# A nanobody against a Cyclobacteriaceae PIN domain

A phenylalanine, the second of a consecutive pair, sits near the end of a short helix in this PIN domain-containing protein from Cyclobacteriaceae. It belongs to a mostly helical site that mixes hydrophobic and charged side chains. The binder is a 120-residue nanobody. All structures and outcomes here are model predictions, untested by experiment.

Target: MIVPDTNIWIEFFKQSDHITPQIKDLLKHRQIATLEPIFSELIYGVRTNDEKEIVLSYWRILPKLNFSLLKAAEFANSNNYLNLGIGLIDAVIIEPVISNNLKLWTLDKKISRVVDAQFLY

Starting nanobody: QVQLQESGGGLVQAGGSLRLSCAASGSIVSRYSMGWYRQAPGKQRELVAHSAFEDFGVYADSVKGRFTISRDNAKNTVYLQMNSLKPEDTAVYYCNAIRGFRRSSEDNYWGQGTQVTVSS

A model of the two together, with the target as the first chain:
């Protein structure tokens, strides 16, 4: 299972030539899971009700990981994320991916440098 | 410039079936996210089905299991197969093509709509 971050989803909805084929394949084979913080960021940024309904239609069908703000905060503290420039919201996304032994798909090099390669897509 | 034309609407008894078609000008079905929306009198337009690519569709809960969206990229056409129709499905049905989600020059095209009326 792969967890695309918010920016990957934005590239999919923009229909980027580099991202869209990979997301299509993962969706077709049911290999995508998500988190509420990711879709909350997507909803925050929609411009119209029609866009919101499209985003929500994906939210409804995708497997969703549980997450905890306090668990993520403890994880981020234990891994010294503050000194590595990784914010709490990023930790809320990273921690459930690692604890479920899944793979994070991110365009953020700061995150890619911190997260062990076994948890990166 | 993209033009969308719906067809296949009409009057049908409850439990019946209809197949809506959306013919697009230009070769856009392969490059756009395609959708079907509906609007009943006095209500907001609502999403019925959405397809980002061939062989993939997401649906409103009210139509899941009864409606199927499909696309034929070679014919530049999108379909909505509607089975087990209920009076609550009575609405004008609109085809939509969208690309460039969050782009400043939104590529968002709508058809004229086709009436579906389901009698009990």
């Amino acid at each position: 299972m792969i967890v695309p971050d918010t920016n990957i989803w934005i590239e999919f909805f923009k229909q980027s030539d580099h991202i869209t084929p990979q997301i299509k394949d993962l969706l077709k084979h049911r290999q995508i899971a998500t988190l509420e913080p990711i879709f909350s960021e997507l909803i925050y940024g929609v411009r119209t009700n029609d866009e919101k309904e499209i985003v929500l239609s994906y939210w409804r069908i995708l497997p969703k990981l549980n997450f905890s703000l306090l668990k993520a905060a403890e994880f981020a503290n234990s891994n010294n994320y503050l000194n590595l420039g990784i914010g709490l919201i990023d930790a809320v996304i990273i921690e459930p991916v690692i604890s479920n032994n899944l793979k994070l798909w991110t365009l953020d090099k700061k995150i890619s440098r911190v997260v062990d390669a076994q948890f990166l897509y | 410039q993209v033009q969308l034309q719906e067809s296949g609407g009409g009057l049908v008894q409850a439990g019946g079936s209809l197949r809506l078609s959306c013919a697009a000008s230009g070769s856009i079905v392969s490059r756009y996210s395609m959708g079907w929306y509906r609007q009943a009198p006095g209500k907001q337009r609502e999403l019925v089905a959405h397809s980002a690519f061939e062989d993939f569709g997401v649906y409103a809960d009210s139509v899941k299991g009864r409606f199927t969206i499909s696309r034929d990229n070679a014919k530049n056409t999108v379909y909505l197969q509607m089975n087990s129709l209920k009076p609550e499905d009575t609405a004008v049905y609109y085809c939509n093509a969208i690309r460039g989600f969050r782009r400043s020059s939104e590529d968002n095209y709508w058809g004229q709509g086709t009436q579906v009326t389901v009698s009990s």

That phenylalanine is target F13. Numbering runs sequentially along each chain, without an antibody numbering scheme. Each trial edits the best nanobody so far, called the template, and is compared with it.

## The CDR2 and CDR3 loops

Trial 1 makes the CDR2 edit A52->T. The starting nanobody has no reliable pose, so A52 has no known partners. The edit is predicted to be deleterious, and the pose remains uncertain.

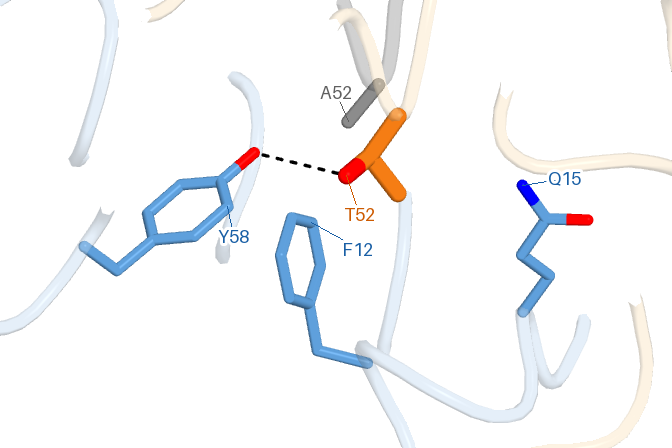
A52->T with target F12, Q15 and Y58; in close-ups, old side chains are gray, new ones orange and target residues blue. These views use one predicted model apiece and draw its polar contacts as dashes; only those that persist from model to model count as bonds in the text.

Trial 2 tries F101->L in CDR3, again without known contacts. The variant underperforms in silico. This smaller, nonaromatic side chain yields no dependable pose either.

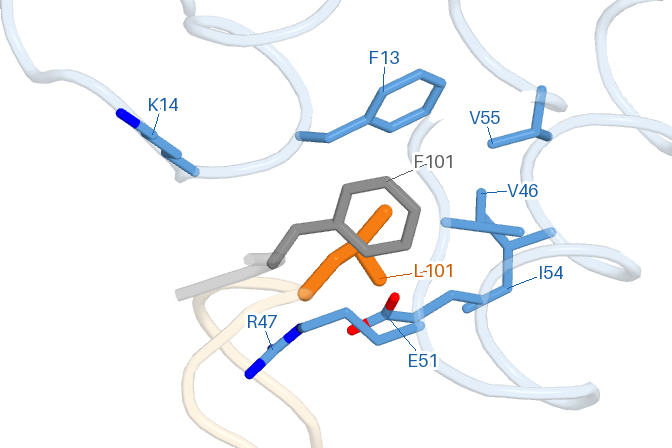
F101->L with target F13, K14, V46 and E51.

Trial 3, F53->D, exchanges a CDR2 ring with no assigned partners for a short acid. It is predicted to diminish binding, and there is no settled interface to show why.

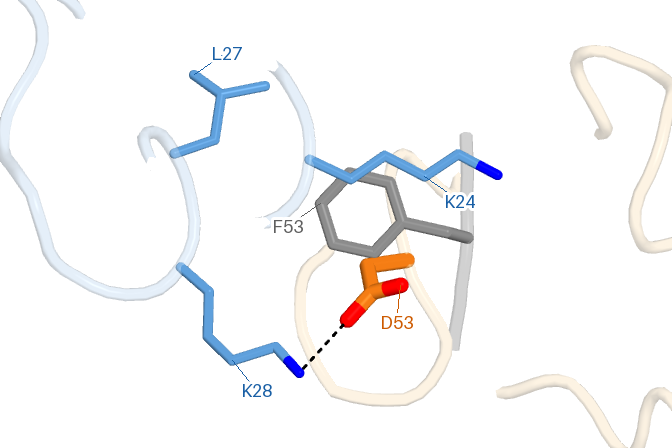
F53->D with target K24, L27 and K28.

Trial 4 enlarges another unplaced CDR3 residue with S104->W. This nanobody is predicted to bind worse, and its placement stays unresolved.

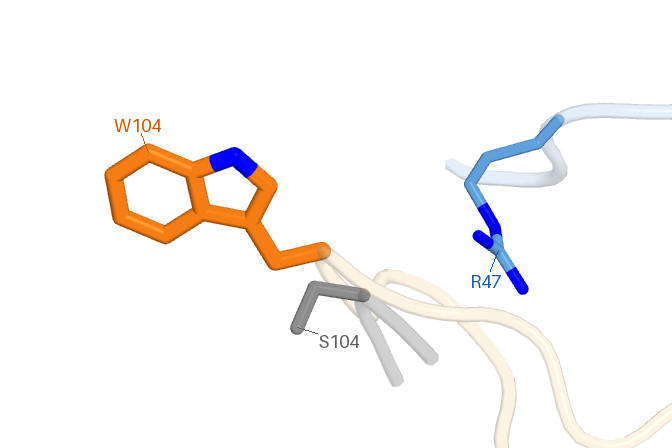
S104->W with target R47.

Trial 5 applies F53->W to the same unplaced CDR2 phenylalanine. The larger ring is predicted to be deleterious. No trustworthy pose emerges, and the starting sequence remains the template.

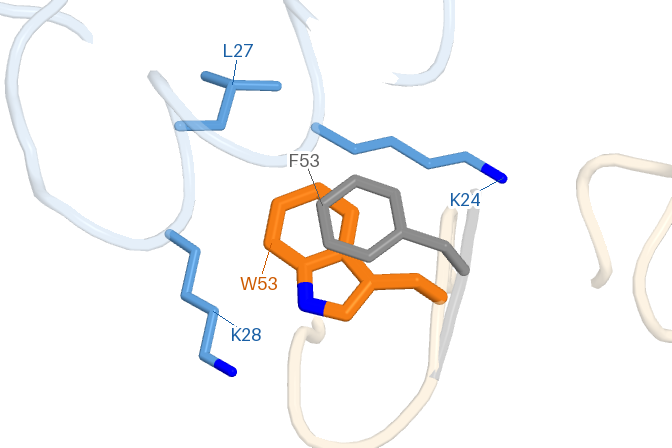
F53->W with target K24, L27 and K28.

Trial 6, F101->Y, adds a hydroxyl to the CDR3 ring, whose partners are still unknown. The edit is predicted to boost binding greatly and is carried forward. A confident pose appears, with Y101 nestled among target I10, F13, L42, G45 and V46 and hydrogen-bonded to the L42 backbone. The ring suits this largely nonpolar pocket, and the hydroxyl probably helps settle the pose in this sequence.

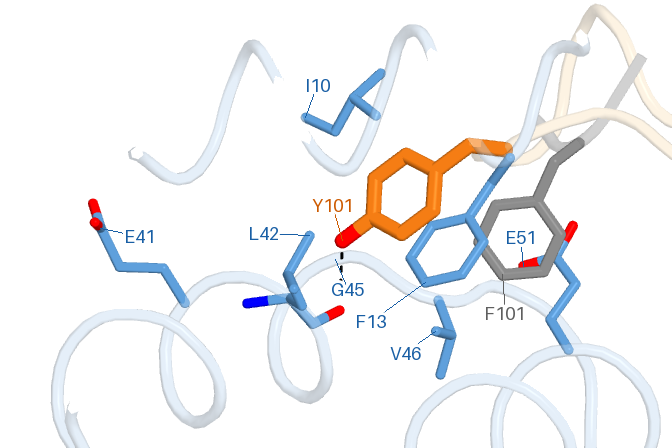
F101->Y with target I10, F13, L42, G45 and V46.

Trial 7 combines F53->K + V58->T + R102->T. In CDR2, F53 rests on target F12, K24 and L27, and V58 on target S57 and I61; in CDR3, R102 grazes target G45, R47 and E51. The variant is predicted to bind far worse and loses its defined pose. Making two hydrophobic contacts polar is a plausible cause, though the edits cannot be separated.

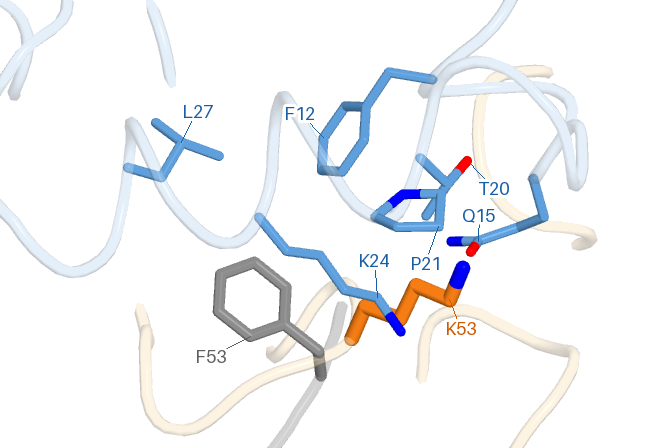
F53->K, laid onto the template's pose, with target F12, K24 and L27.

## Contacts across the three loops

Trial 8 is S33->H + I98->V + Y101->W. S33 in CDR1 brushes target Q15 and I54, I98 in CDR3 leans on target D50 and I54, and Y101 occupies its pocket. The set is predicted to be neutral and is not kept. H33 reaches target F12, F13, I54 and Y58, hydrogen-bonding to the last, while V98 keeps the same partners. W101 stays in the pocket without the L42 hydrogen bond, and binder F53 leaves target F12. Gains and losses may cancel.

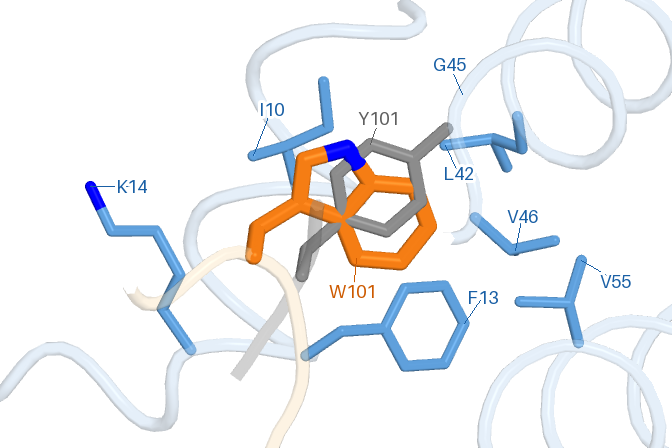
Y101->W with target I10, F13, K14, L42 and V46.

Trial 9 makes F53->L, replacing the ring that lies against target F12, K24 and L27. It underperforms badly in silico. L53 retains only K24, while binder F56 loses target Y58 and Y101 loses target V46. Leucine apparently cannot span this patch as phenylalanine does, despite being hydrophobic.

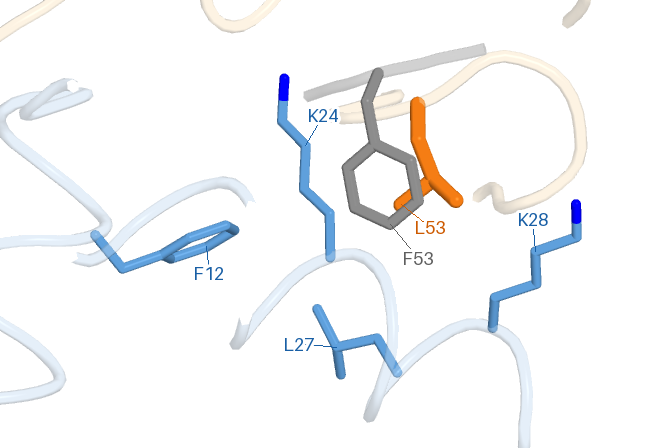
F53->L with target F12, K24, L27 and K28.

Trial 10 is R99->K, at a CDR3 arginine lying against target Q15. The predicted loss of binding is large. K99 keeps both the charge and the Q15 contact, so local contacts do not explain the result, although binder F53 slips off target F12.

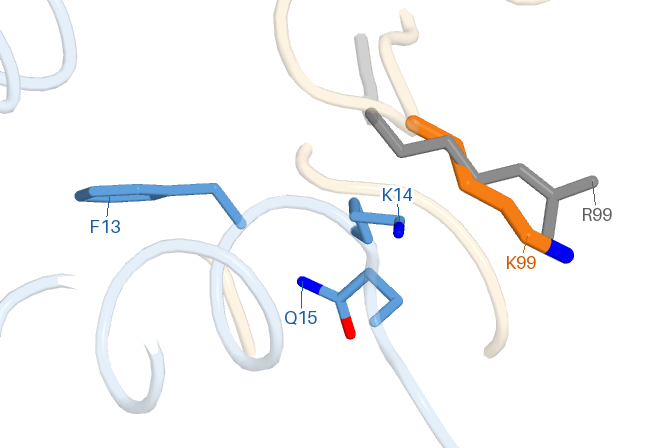
R99->K with target F13, K14 and Q15.

Trial 11 introduces Y32->D + G100->K + Y101->R. Y32 in CDR1 skims target Q15, G100 forms a backbone-to-backbone hydrogen bond with target F13, and Y101 fills the pocket. The combination is predicted to be strongly deleterious, and no reliable pose survives. Burying arginine among nonpolar residues is likely costly, but the other two charges may contribute.

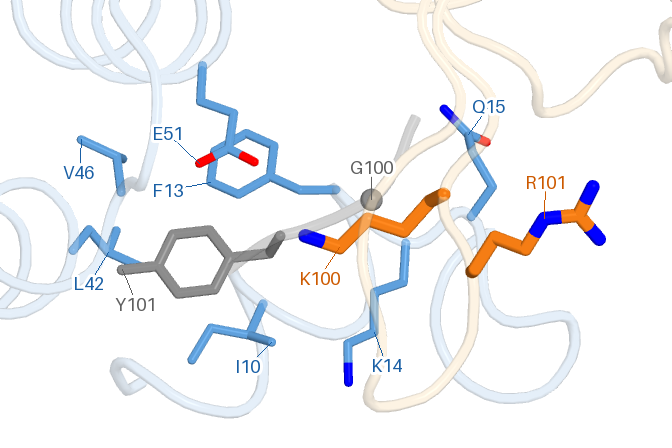
Y101->R + G100->K, laid onto the template's pose, with target I10, F13, L42 and E51.

Trial 12 changes CDR3 through I98->K + G100->E + N108->I. I98 contacts target D50 and I54, G100 bonds to the target F13 backbone, and N108 hydrogen-bonds to target D50. Predicted binding falls steeply, and the pose becomes uncertain. E100 might be repelled by target E51, and I108 has no side-chain hydrogen bond to offer, but neither effect is isolated.

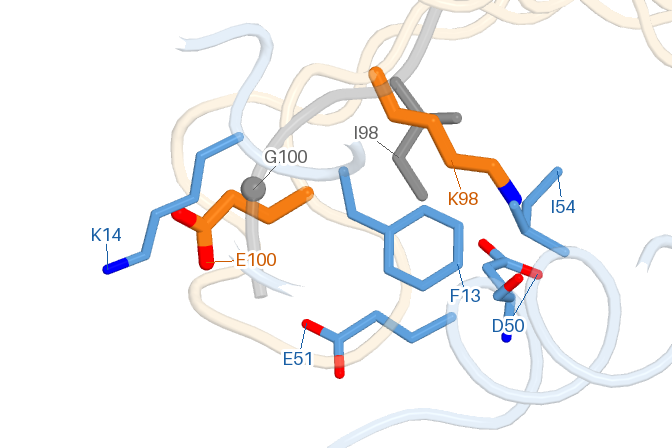
I98->K + G100->E, laid onto the template's pose, with target F13, D50, E51 and I54.

Trial 13 makes R31->K in CDR1, where the arginine only grazes target Q15. The edit is predicted to be neutral, and the template stands. K31 is equally peripheral, which probably explains the tolerance.

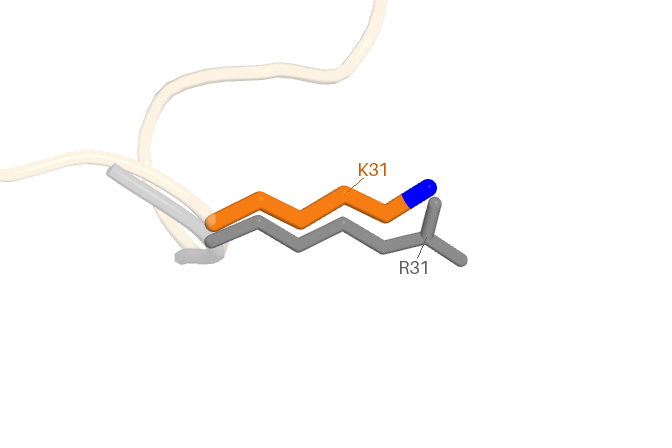
R31->K, with no target residue close enough to be drawn.

## CDR3 and its surroundings

Trial 14 combines I98->P + Y101->W + R102->F. I98 lies on target D50 and I54, Y101 sits in the pocket, and R102 lightly touches target G45, R47 and E51. The variant is predicted to bind much worse. The pose shifts: F102 takes over the pocket, W101 moves to target F13, K14, E51 and I54, and P98 hardly reaches I54. G100 loses its backbone bond to F13, suggesting that filling the pocket is insufficient when the loop is out of register.

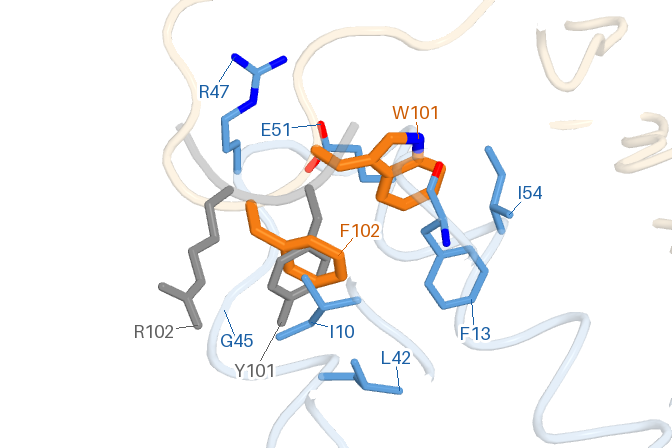
Y101->W + R102->F with target I10, F13, L42, E51 and I54.

Trial 15, N108->Y, replaces the amide that hydrogen-bonds to target D50. The variant underperforms in silico. Y108 finds no steady partner, and binder I98 also loses D50, although framework Y37 gains it. A compact amide seems better suited to this acid than a bulky ring.

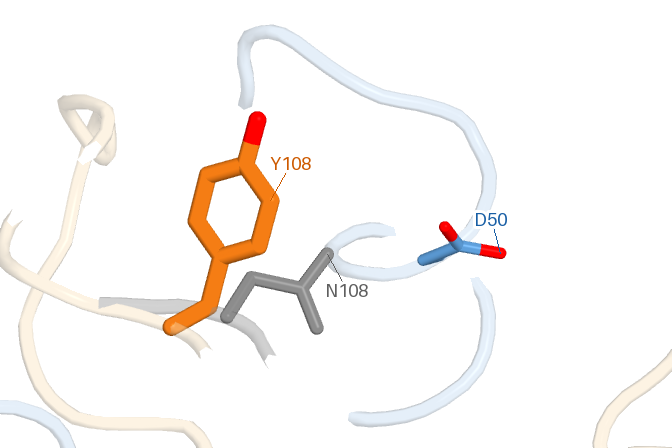
N108->Y with target D50.

Trial 16 is G100->L, at the glycine whose backbone bonds to target F13. It is predicted to be beneficial and becomes the template. L100 preserves that bond and adds side-chain contacts with target F13, E51 and I54. Binder Y101 and R102 now engage target K14, while H50 loses its hydrogen bond to target S57. Leucine probably fills space that glycine leaves empty, without burying a charge.

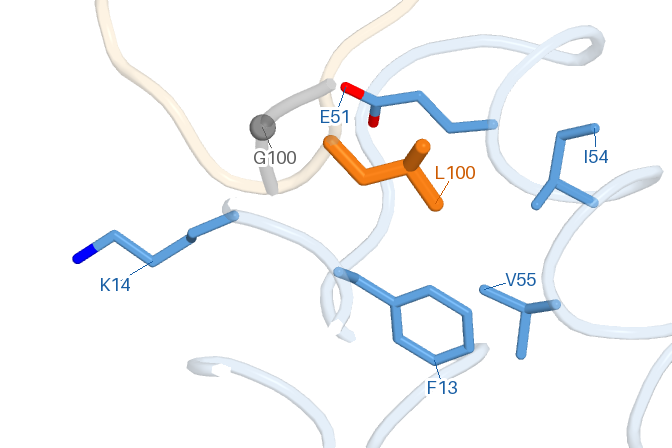
G100->L with target F13, K14, E51 and I54.

Trial 17 makes V58->I + Y101->F + N108->Q. V58 touches target S57, Y58 and I61, Y101 holds the pocket and its L42 hydrogen bond, and N108 bonds to target D50. The set outperforms the template in silico and is kept. I58 has the same partners, F101 stays in the pocket without the hydrogen bond, and Q108 both bonds to D50 and rests against it. Binder H50 regains its bond to target S57, and D107 forms a salt bridge with target R47, though it also nears the like-charged E51. No single edit can take the credit, but the hydroxyl at 101 appears dispensable in this background.

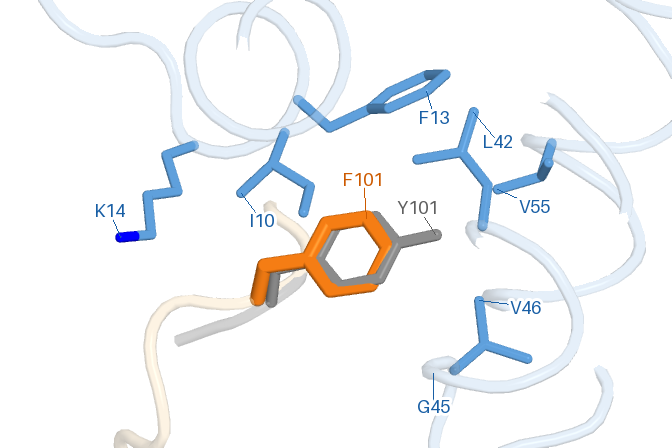
Y101->F with target I10, F13, K14, L42 and V46.

## The whole interface

The best design comes from trial 17: QVQLQESGGGLVQAGGSLRLSCAASGSIVSRYSMGWYRQAPGKQRELVAHSAFEDFGIYADSVKGRFTISRDNAKNTVYLQMNSLKPEDTAVYYCNAIRLFRRSSEDQYWGQGTQVTVSS

It differs from the start by V58->I + G100->L + N108->Q, with position 101 back at phenylalanine. It has a confident pose and is predicted to bind far better than the starting nanobody.

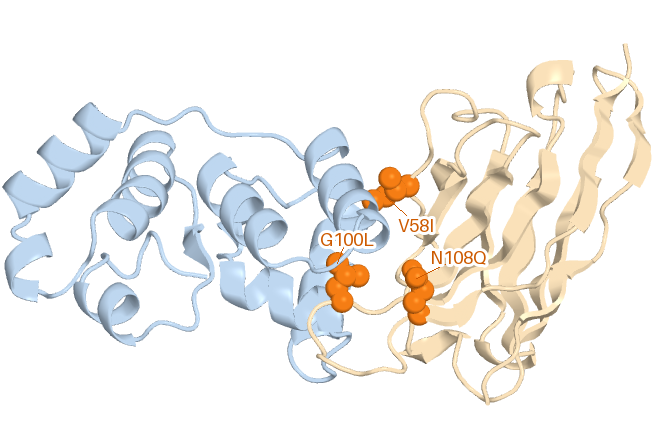
The final complex, with the target pale blue, the binder pale orange and side chains that differ from the start as orange spheres.

The predictions favor a CDR3 anchored around target F13. Binder position 101 wants an aromatic ring in the pocket formed with target I10, L42, G45 and V46: tyrosine, or phenylalanine in the final context. Position 100 favors leucine, with its backbone bond to F13 intact. Arginine is preferred at 99, and an aliphatic residue at 98 covers target I54.

In CDR2, the models favor phenylalanine at 53 against target F12, K24 and L27, with F56 near target Y58 and valine or isoleucine at 58 against target I61. At the polar rim, an amide at 108 meets target D50. The final design also pairs binder R45, D55 and D107 with target D50, K28 and R47, respectively, although no trial edits these salt-bridging residues.

The predictions argue against replacing F53, putting lysine at 99 or placing a bulky ring at 108. They also disfavor edit sets that bring charges into positions 98, 100 and 101 or pull CDR3 out of register with the target F13 backbone.